Scientist: The target is a MarR-family DNA-binding transcriptional regulator from Pseudarcicella hirudinis: MTEDLKQKLMEFKSHRNKLMGRLLNKSYRYMSELANEYLSSLGYDGFKVGHLILLVNLDLDGTTNNELAKRANVTKQAMSKMVKELVEYGFIETAKHPKDARATIVTLTQAGGQFILDWKGCSLYIDKKIGEILGQEKLSVLKDILEELVTEVEAQGNNRPKFANDMQMVVKGNS

The starting binder is a nanobody: QVQLVESGGGLVQPGRSLRLSCAASGYSSGIMVAAWYRQAPGKQRELVASILSKKYIDYADSVKGRFTISRDNGKNTVYLQMNSLKPEDTAVYYCNVGANAYWGQGTQVTVSS

A model of the two together, with the target as the first chain:
């Protein structure tokens, strides 16, 4: 590696701490660690937080694999893997579509429903821990700013891609 | 593929204890939902105990206070501790993991003098 390239790389590294994408990614990684801690304390050890994207996109009366993949903006193969793992957890079950044997209908189980309710407390835990670091006023302002950004981008957008689920971004950032 | 292997069944006298184990292999995640069912000859399979996480545990009325379900995710294993066994506890006991997704082959428990 040339000395000129080394110098340019050193300059980049000294400024990257303030890049918005890096700040958001690191903050979301911390939030994911808190979520794992909370769920583990309830006995959900081994749950992959990135699989929440399936559960949050599931209709109570059932949703097909293909529609879930579409809603979550993931490949059919990635969604099929998530479905298999959530079946192993016991949080969902599958049945063949009555009019298309290749289509799978995914439904929430009683245990899956209870998990979603338990996960609701996870966001309160995350807010508590971040509030201990920043204070409640700064946390409230941060949430308002992020909400405004997301809302404005979505409002612009018949021709824009939908935001991926934030849990999907965390899973990809962790690999 | 997921396989469940049950062990710990046998013949015991009334009032004694047994501990059933159900080891899961080929399972890529921790056990979240598990249950024990039993089926006596000529009867329908019935739920004995169920567990979701560490928080939601249910027992059939006939076994409350005598049986304890537990799990050890470090070993991918579900347990049923059966104390104060009675002749009416005689049955084949089946492990279930992942709600209705996976079933063991069953282990015989016989309680007689």
């Amino acid at each position: 590696m040339t000395e000129d390239l080394k110098q340019k790389l050193m300059e980049f590294k000294s400024h990257r701490n303030k890049l918005m994408g890096r700040l958001l990614n690191k903050s979301y990684r911390y939030m994911s660690e808190l979520a794992n801690e909370y769920l583990s304390s309830l006995g959900y050890d081994g749950f992959k937080v990135g699989h929440l994207i399936l559960l949050v996109n599931l209709d109570l009366d059932g949703t097909t694999n293909n529609e879930l993949a579409k809603r979550a903006n993931v490949t059919k193969q990635a969604m099929s893997k998530m479905v298999k793992e959530l079946v192993e957890y016991g949080f969902i079950e599958t049945a063949k579509h009555p009019k298309d044997a290749r289509a799978t209908i995914v439904t929430l189980t009683q245990a899956g429903g209870q998990f979603i309710l338990d996960w609701k407390g996870c966001s309160l835990y995350i807010d508590k821990k971040i509030g201990e670091i920043l204070g409640q006023e700064k946390l409230s302002v941060l949430k308002d700013i992020l909400e405004e950004l997301v809302t404005e981008v979505e409002a612009q957008g018949n021709n824009r891609p939908k935001f991926a689920n934030d849990m999907q971004m965390v899973v990809k950032g962790n690999s | 593929q997921v396989q469940l292997v049950e062990s710990g069944g046998g013949l015991v006298q009334p009032g004694r204890s047994l501990r059933l184990s159900c080891a899961a292999s080929g399972y890529s995640s921790g056990i979240m939902v598990a249950a024990w069912y039993r089926q006596a000859p000529g009867k329908q399979r019935e739920l004995v105990a169920s567990i979701l996480s560490k928080k939601y545990i249910d027992y059939a009325d006939s076994v409350k206070g005598r049986f304890t379900i537990s799990r050890d995710n470090g070993k991918n294993t579900v347990y049923l501790q059966m104390n104060s066994l009675k002749p009416e506890d005689t049955a084949v006991y089946y492990c279930n993991v992942g709600a209705n997704a996976y079933w063991g082959q069953g282990t015989q428990v016989t309680v007689s003098s």

Where does it sit?

Colleague: On target helices and loops around Leu42 to Phe47, Glu85 to Phe91, and Ala111 to Asp118. Numbering is sequential along each chain, without an antibody scheme. All structures and outcomes here come from computation, not experiment.

Scientist: Take the swap V33D in the binder's CDR1 loop. Val33 rests against the target's Gly90 and Ala111.

Colleague: That variant is predicted to bind far worse, with no reliable placement. Those small, nonpolar neighbours probably cannot compensate a buried charge.

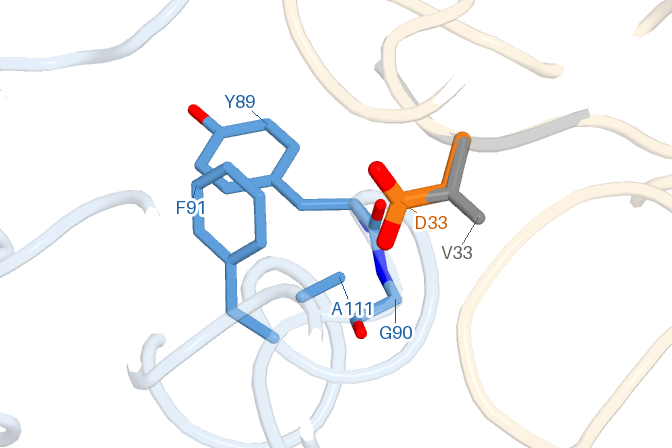
V33D laid onto the earlier pose near Gly90 and Ala111, with the old side chain gray, the new one orange and target residues blue. Only one of the repeated predictions is pictured each time, with dashes for its possible hydrogen bonds; the text follows the consensus of the predictions, so the two can differ.

Scientist: What about Y27A, M32F and K55V together? Tyr27 touches the target's Glu88 and hydrogen-bonds to its backbone, Met32 lies among Tyr44, Gly46, Phe47, Tyr89 and Phe91, and Lys55 in CDR2 grazes Asp118.

Colleague: This is predicted to bind better and becomes the running best. Ala27 only brushes Glu88, while Val55 meets the target's Leu42. Phe32 keeps methionine's partners and adds Asp45, and binder residues 32 and 33 both gain backbone hydrogen bonds to Tyr89. A ring plausibly suits that aromatic pocket, but no single swap can take the credit.

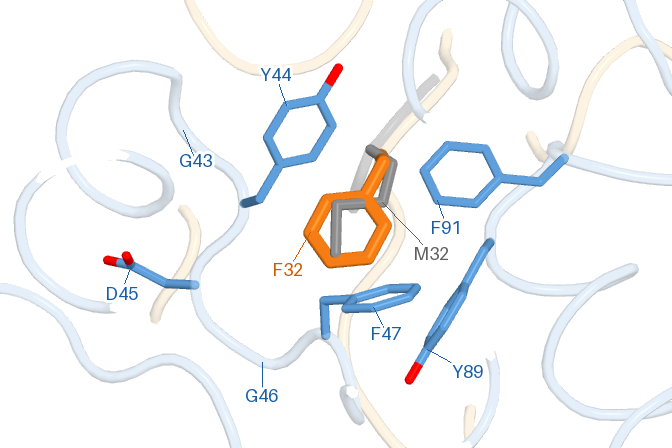
M32F with the target's Tyr44, Phe47, Tyr89 and Phe91.

Scientist: And G98A, in CDR3? Gly98 lightly touches the target's Val87, Glu88 and Gly90.

Colleague: It is predicted to bind worse. Ala98 presses on Glu88, and both backbone bonds to Tyr89 vanish. The methyl may push the binder out of position.

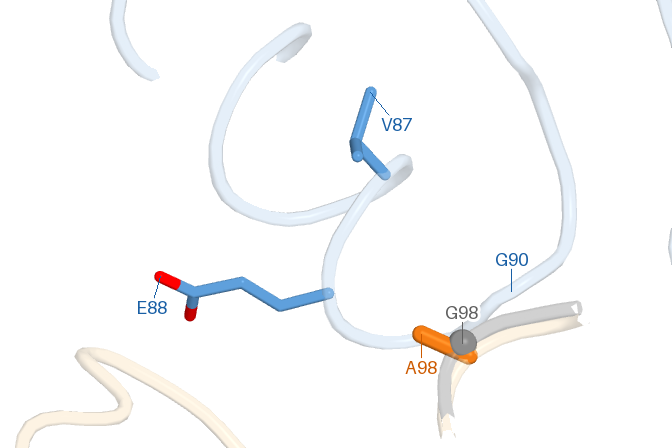
G98A beside the target's Val87, Glu88 and Gly90.

Scientist: Suppose we combine I31Y, F32G and V55A. Ile31 skims the target's Glu88, Phe32 occupies the aromatic pocket, and Val55 contacts Leu42.

Colleague: No convincing complex emerges, and the variant is predicted to bind far worse. Glycine would leave the pocket empty, though the other swaps could contribute.

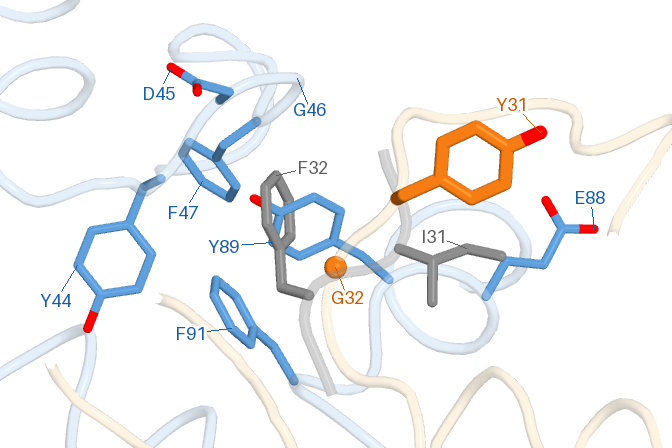
F32G and I31Y near the target's Tyr44, Phe47, Glu88 and Tyr89.

Scientist: How about I31N, F32L and V55W, replacing those same contacts?

Colleague: Again it is predicted to bind far worse, without a dependable pose. Leucine may fit the pocket poorly, or tryptophan may crowd Leu42; the effects cannot be separated.

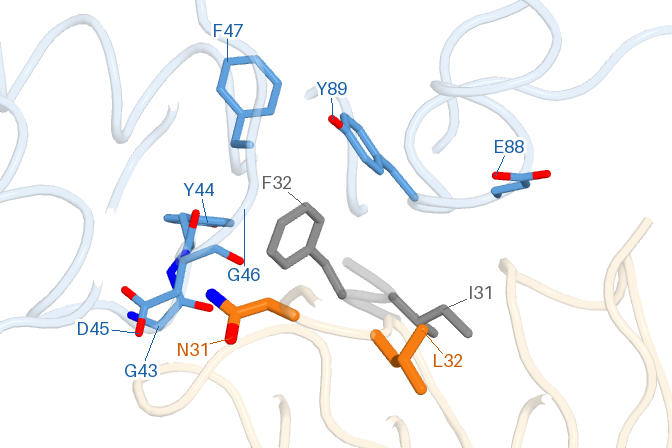
F32L and I31N laid onto the earlier pose near the target's Tyr44, Phe47 and Glu88.

Scientist: What does S53G do? Ser53 in CDR2 hydrogen-bonds to the target's Leu42 backbone and leans on Gly43 and Tyr44.

Colleague: The variant is predicted to bind far better and is the new running best. Gly53 hardly touches those residues, but the binder's Leu52 regains a Tyr44 contact lost in the earlier triple swap. Glycine's smallness and flexibility probably let the loop settle, outweighing the lost bond.

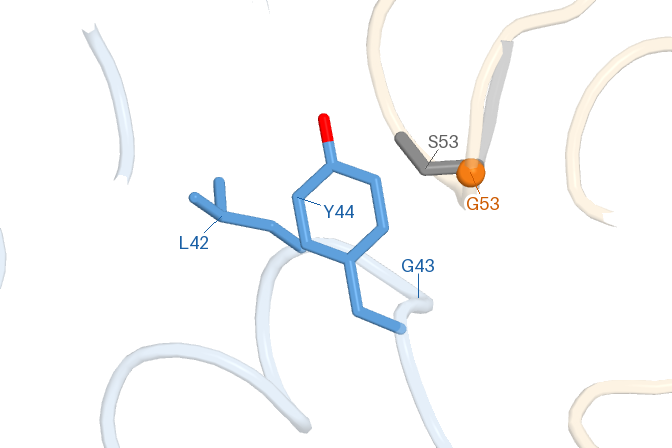
S53G beside the target's Leu42, Gly43 and Tyr44.

Scientist: Next door is L52F. Leu52 sits against the target's Tyr44, Ala111 and Gln114.

Colleague: That one is predicted to bind worse. Phe52 keeps those partners and adds Phe91 and Phe115, so the contacts don't explain the decline.

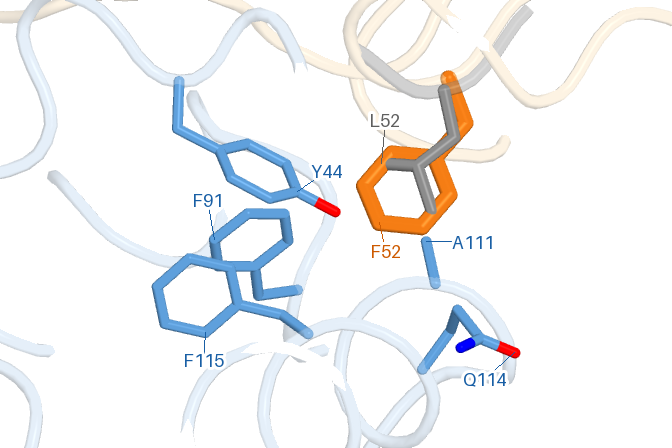
L52F among the target's Tyr44, Phe91, Ala111, Gln114 and Phe115.

Scientist: And V55D, where valine touches the target's Leu42?

Colleague: With aspartate, the binder is predicted to bind worse. Asp55 finds no lasting partner, and Phe32 loses the target's Gly46. A carboxylate is presumably a poor match for leucine's hydrocarbon surface.

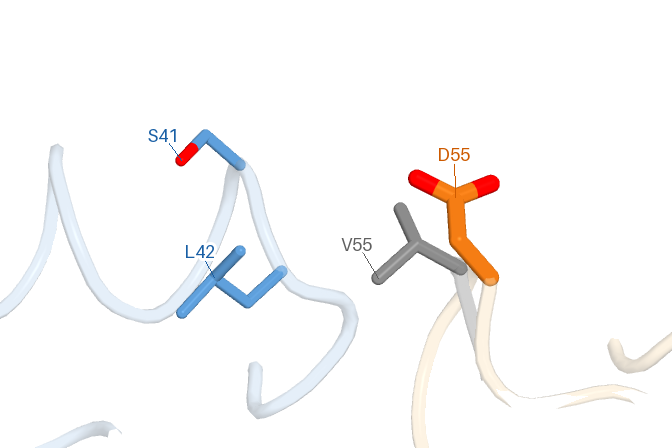
V55D near the target's Ser41 and Leu42.

Scientist: Consider Y102R in CDR3. Tyr102 lies against the target's Glu88.

Colleague: It is predicted to bind about as well, so tyrosine stays. Despite the opposite charges, Arg102 forms no stable contact. The binder's Ala99 gains a backbone bond to the target's Val87 and touches Glu93, perhaps offsetting losses at Glu88, Tyr89 and Phe91.

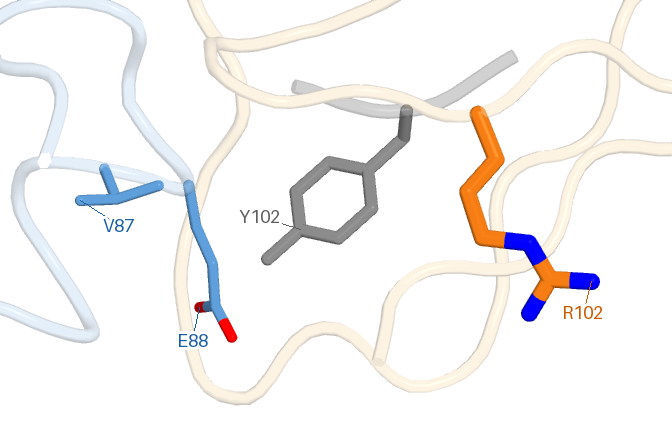
Y102R near the target's Val87 and Glu88.

Scientist: What of S28R, S29L and F32V? Both serines hydrogen-bond to the target's Glu88, Ser29 also touches Glu85 and Tyr89, and Phe32 fills the pocket.

Colleague: Together they give a variant predicted to bind far worse, with its placement uncertain. Losing both hydroxyls and the ring may undermine two anchors at once.

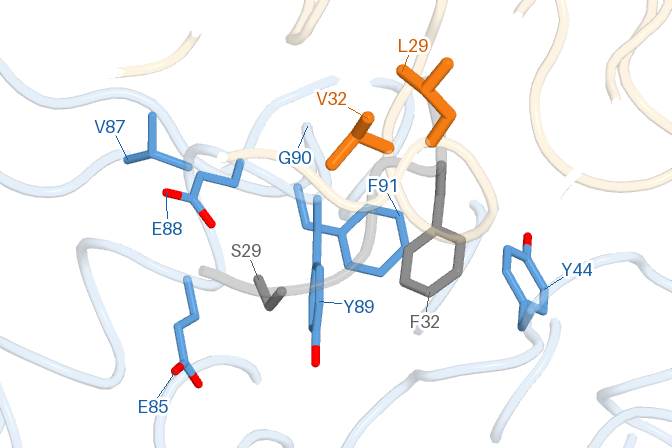
F32V and S29L laid onto the earlier pose near the target's Tyr44, Glu88 and Tyr89.

Scientist: How does G98V fare, given glycine's light contact with the target's Val87, Glu88 and Gly90?

Colleague: Like the alanine variant, it is predicted to bind worse. Val98 meets Val87 and Glu88, but the binder's Val33 loses its Tyr89 bond and Phe91 contact. There seems to be little room for a side chain.

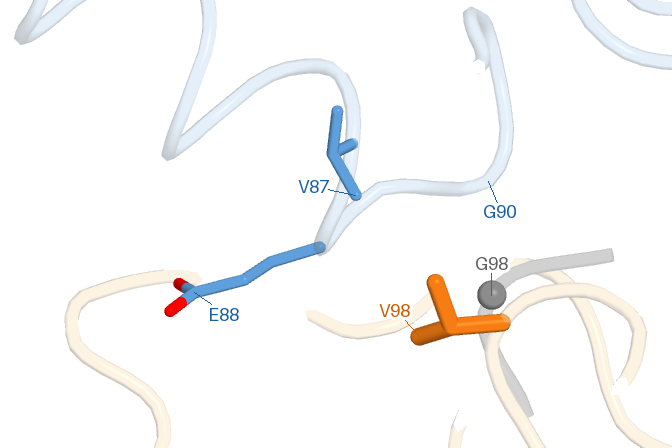
G98V beside the target's Val87, Glu88 and Gly90.

Scientist: And V33Y? Val33 now touches the target's Gly90, Phe91 and Ala111, and bonds to Tyr89 through its backbone.

Colleague: This is predicted to bind much the same, and valine stays. Tyr33 keeps that bond and Ala111, although the binder's Ala99 loses Gly90 and Thr109. The position apparently tolerates uncharged bulk better than negative charge.

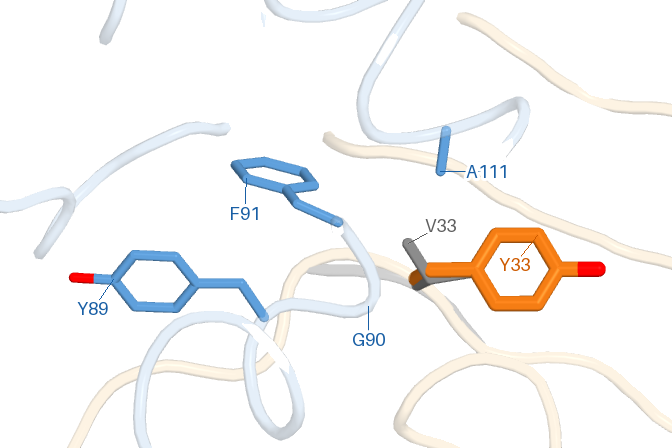
V33Y near the target's Tyr89, Gly90, Phe91 and Ala111.

Scientist: What about F32K alone, in the pocket where Phe32 touches the target's Tyr44 through Phe47, Tyr89 and Phe91?

Colleague: The lysine variant is predicted to bind far worse. Lys32 still reaches Tyr44, Tyr89 and Phe91 and hydrogen-bonds to Asp45's backbone, but loses Gly46, Phe47 and the Tyr89 bond. The pocket, which also accepts methionine, likely prefers a large nonpolar occupant.

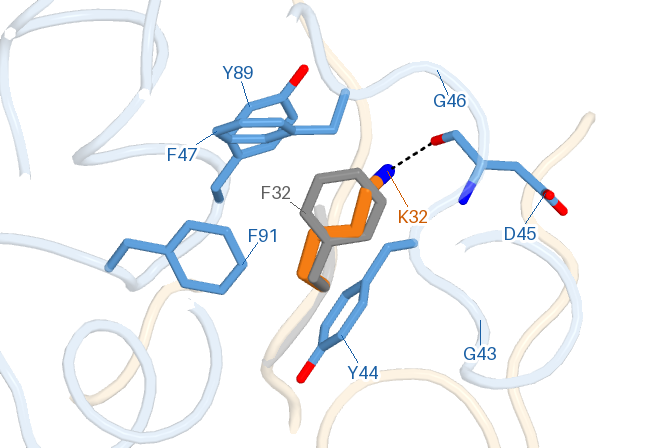
F32K among the target's Tyr44, Asp45, Phe47, Tyr89 and Phe91.

Scientist: Take F32V, G53E and Y56H. Phe32 holds the pocket, Gly53 grazes the target's Leu42 to Tyr44, and Tyr56 touches and hydrogen-bonds to Gln114 and Asp118.

Colleague: That combination is predicted to bind far worse and yields no trustworthy pose. An underfilled pocket, a crowding glutamate or histidine's shorter reach could each be responsible.

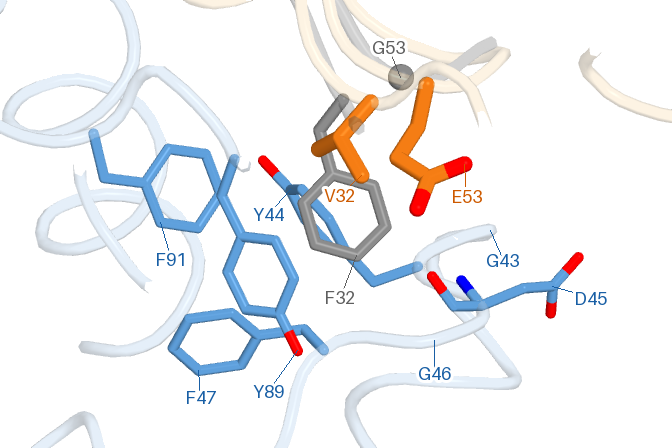
F32V and G53E near the target's Gly43, Tyr44, Phe47 and Tyr89.

Scientist: And G26M in CDR1? Gly26 has no consistent target contact.

Colleague: It is predicted to bind about equally, so the running best stands. Met26 finds no partner either, and probably lies outside the interface.

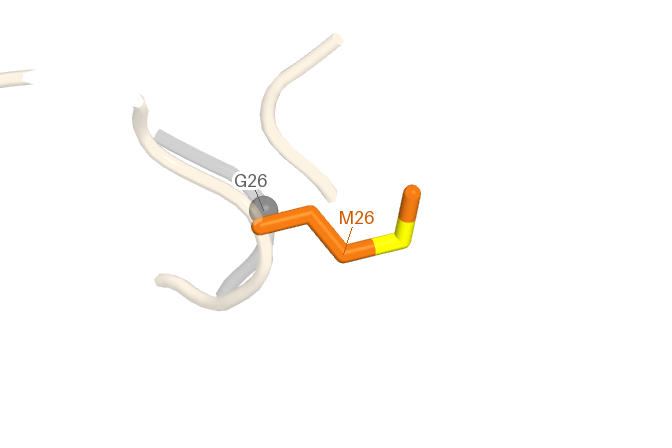
G26M, with no target residue close enough to be drawn.

Scientist: What happens with S29W? Ser29 touches the target's Glu85 and Tyr89, and bonds to Glu88 through backbone and side chain.

Colleague: This variant is predicted to bind worse. Trp29 keeps Tyr89 and a hydrogen bond to Glu88, but the binder's Ser28 and Val2 lose Glu88. The bulky ring likely disrupts the network around that glutamate.

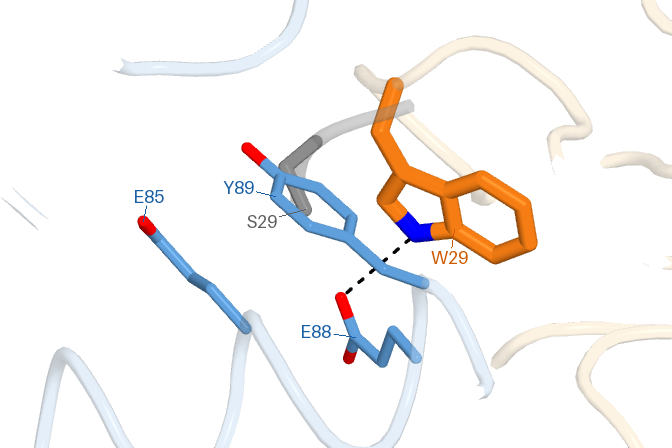
S29W beside the target's Glu85, Glu88 and Tyr89.

Scientist: Which design comes out on top?

Colleague: The one carrying Y27A, M32F, S53G and K55V, predicted to bind far better than the start, with a confidently modelled interface: QVQLVESGGGLVQPGRSLRLSCAASGASSGIFVAAWYRQAPGKQRELVASILGKVYIDYADSVKGRFTISRDNGKNTVYLQMNSLKPEDTAVYYCNVGANAYWGQGTQVTVSS

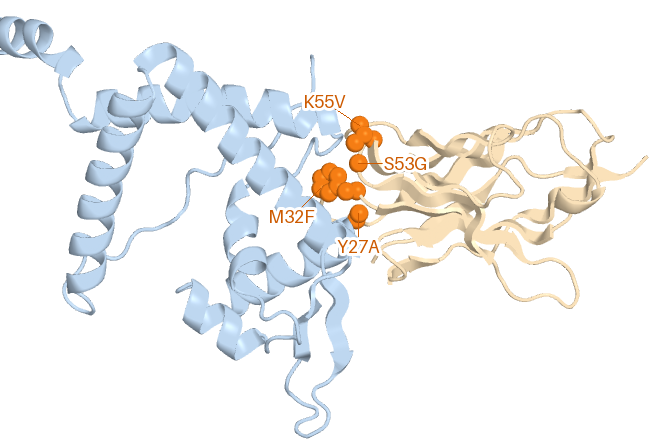
The whole final complex, target pale blue and binder pale orange, with side chains that differ from the start as orange spheres.

Scientist: So what does this target want?

Colleague: The predictions favor a large nonpolar side chain at binder position 32, phenylalanine in the best design, among the target's Tyr44, Phe47, Tyr89 and Phe91. They favor glycine at binder positions 53 and 98, an uncharged residue at 33, leucine at 52 and valine at 55. Small polar residues at 28 and 29 hold the target's Glu88, and the binder's Tyr56 reaches Gln114 and Asp118, though only 29 is varied alone. Avoid lysine at 32, aspartate at 33 or 55, and extra bulk at 29, 52 or 98, even where it adds contacts.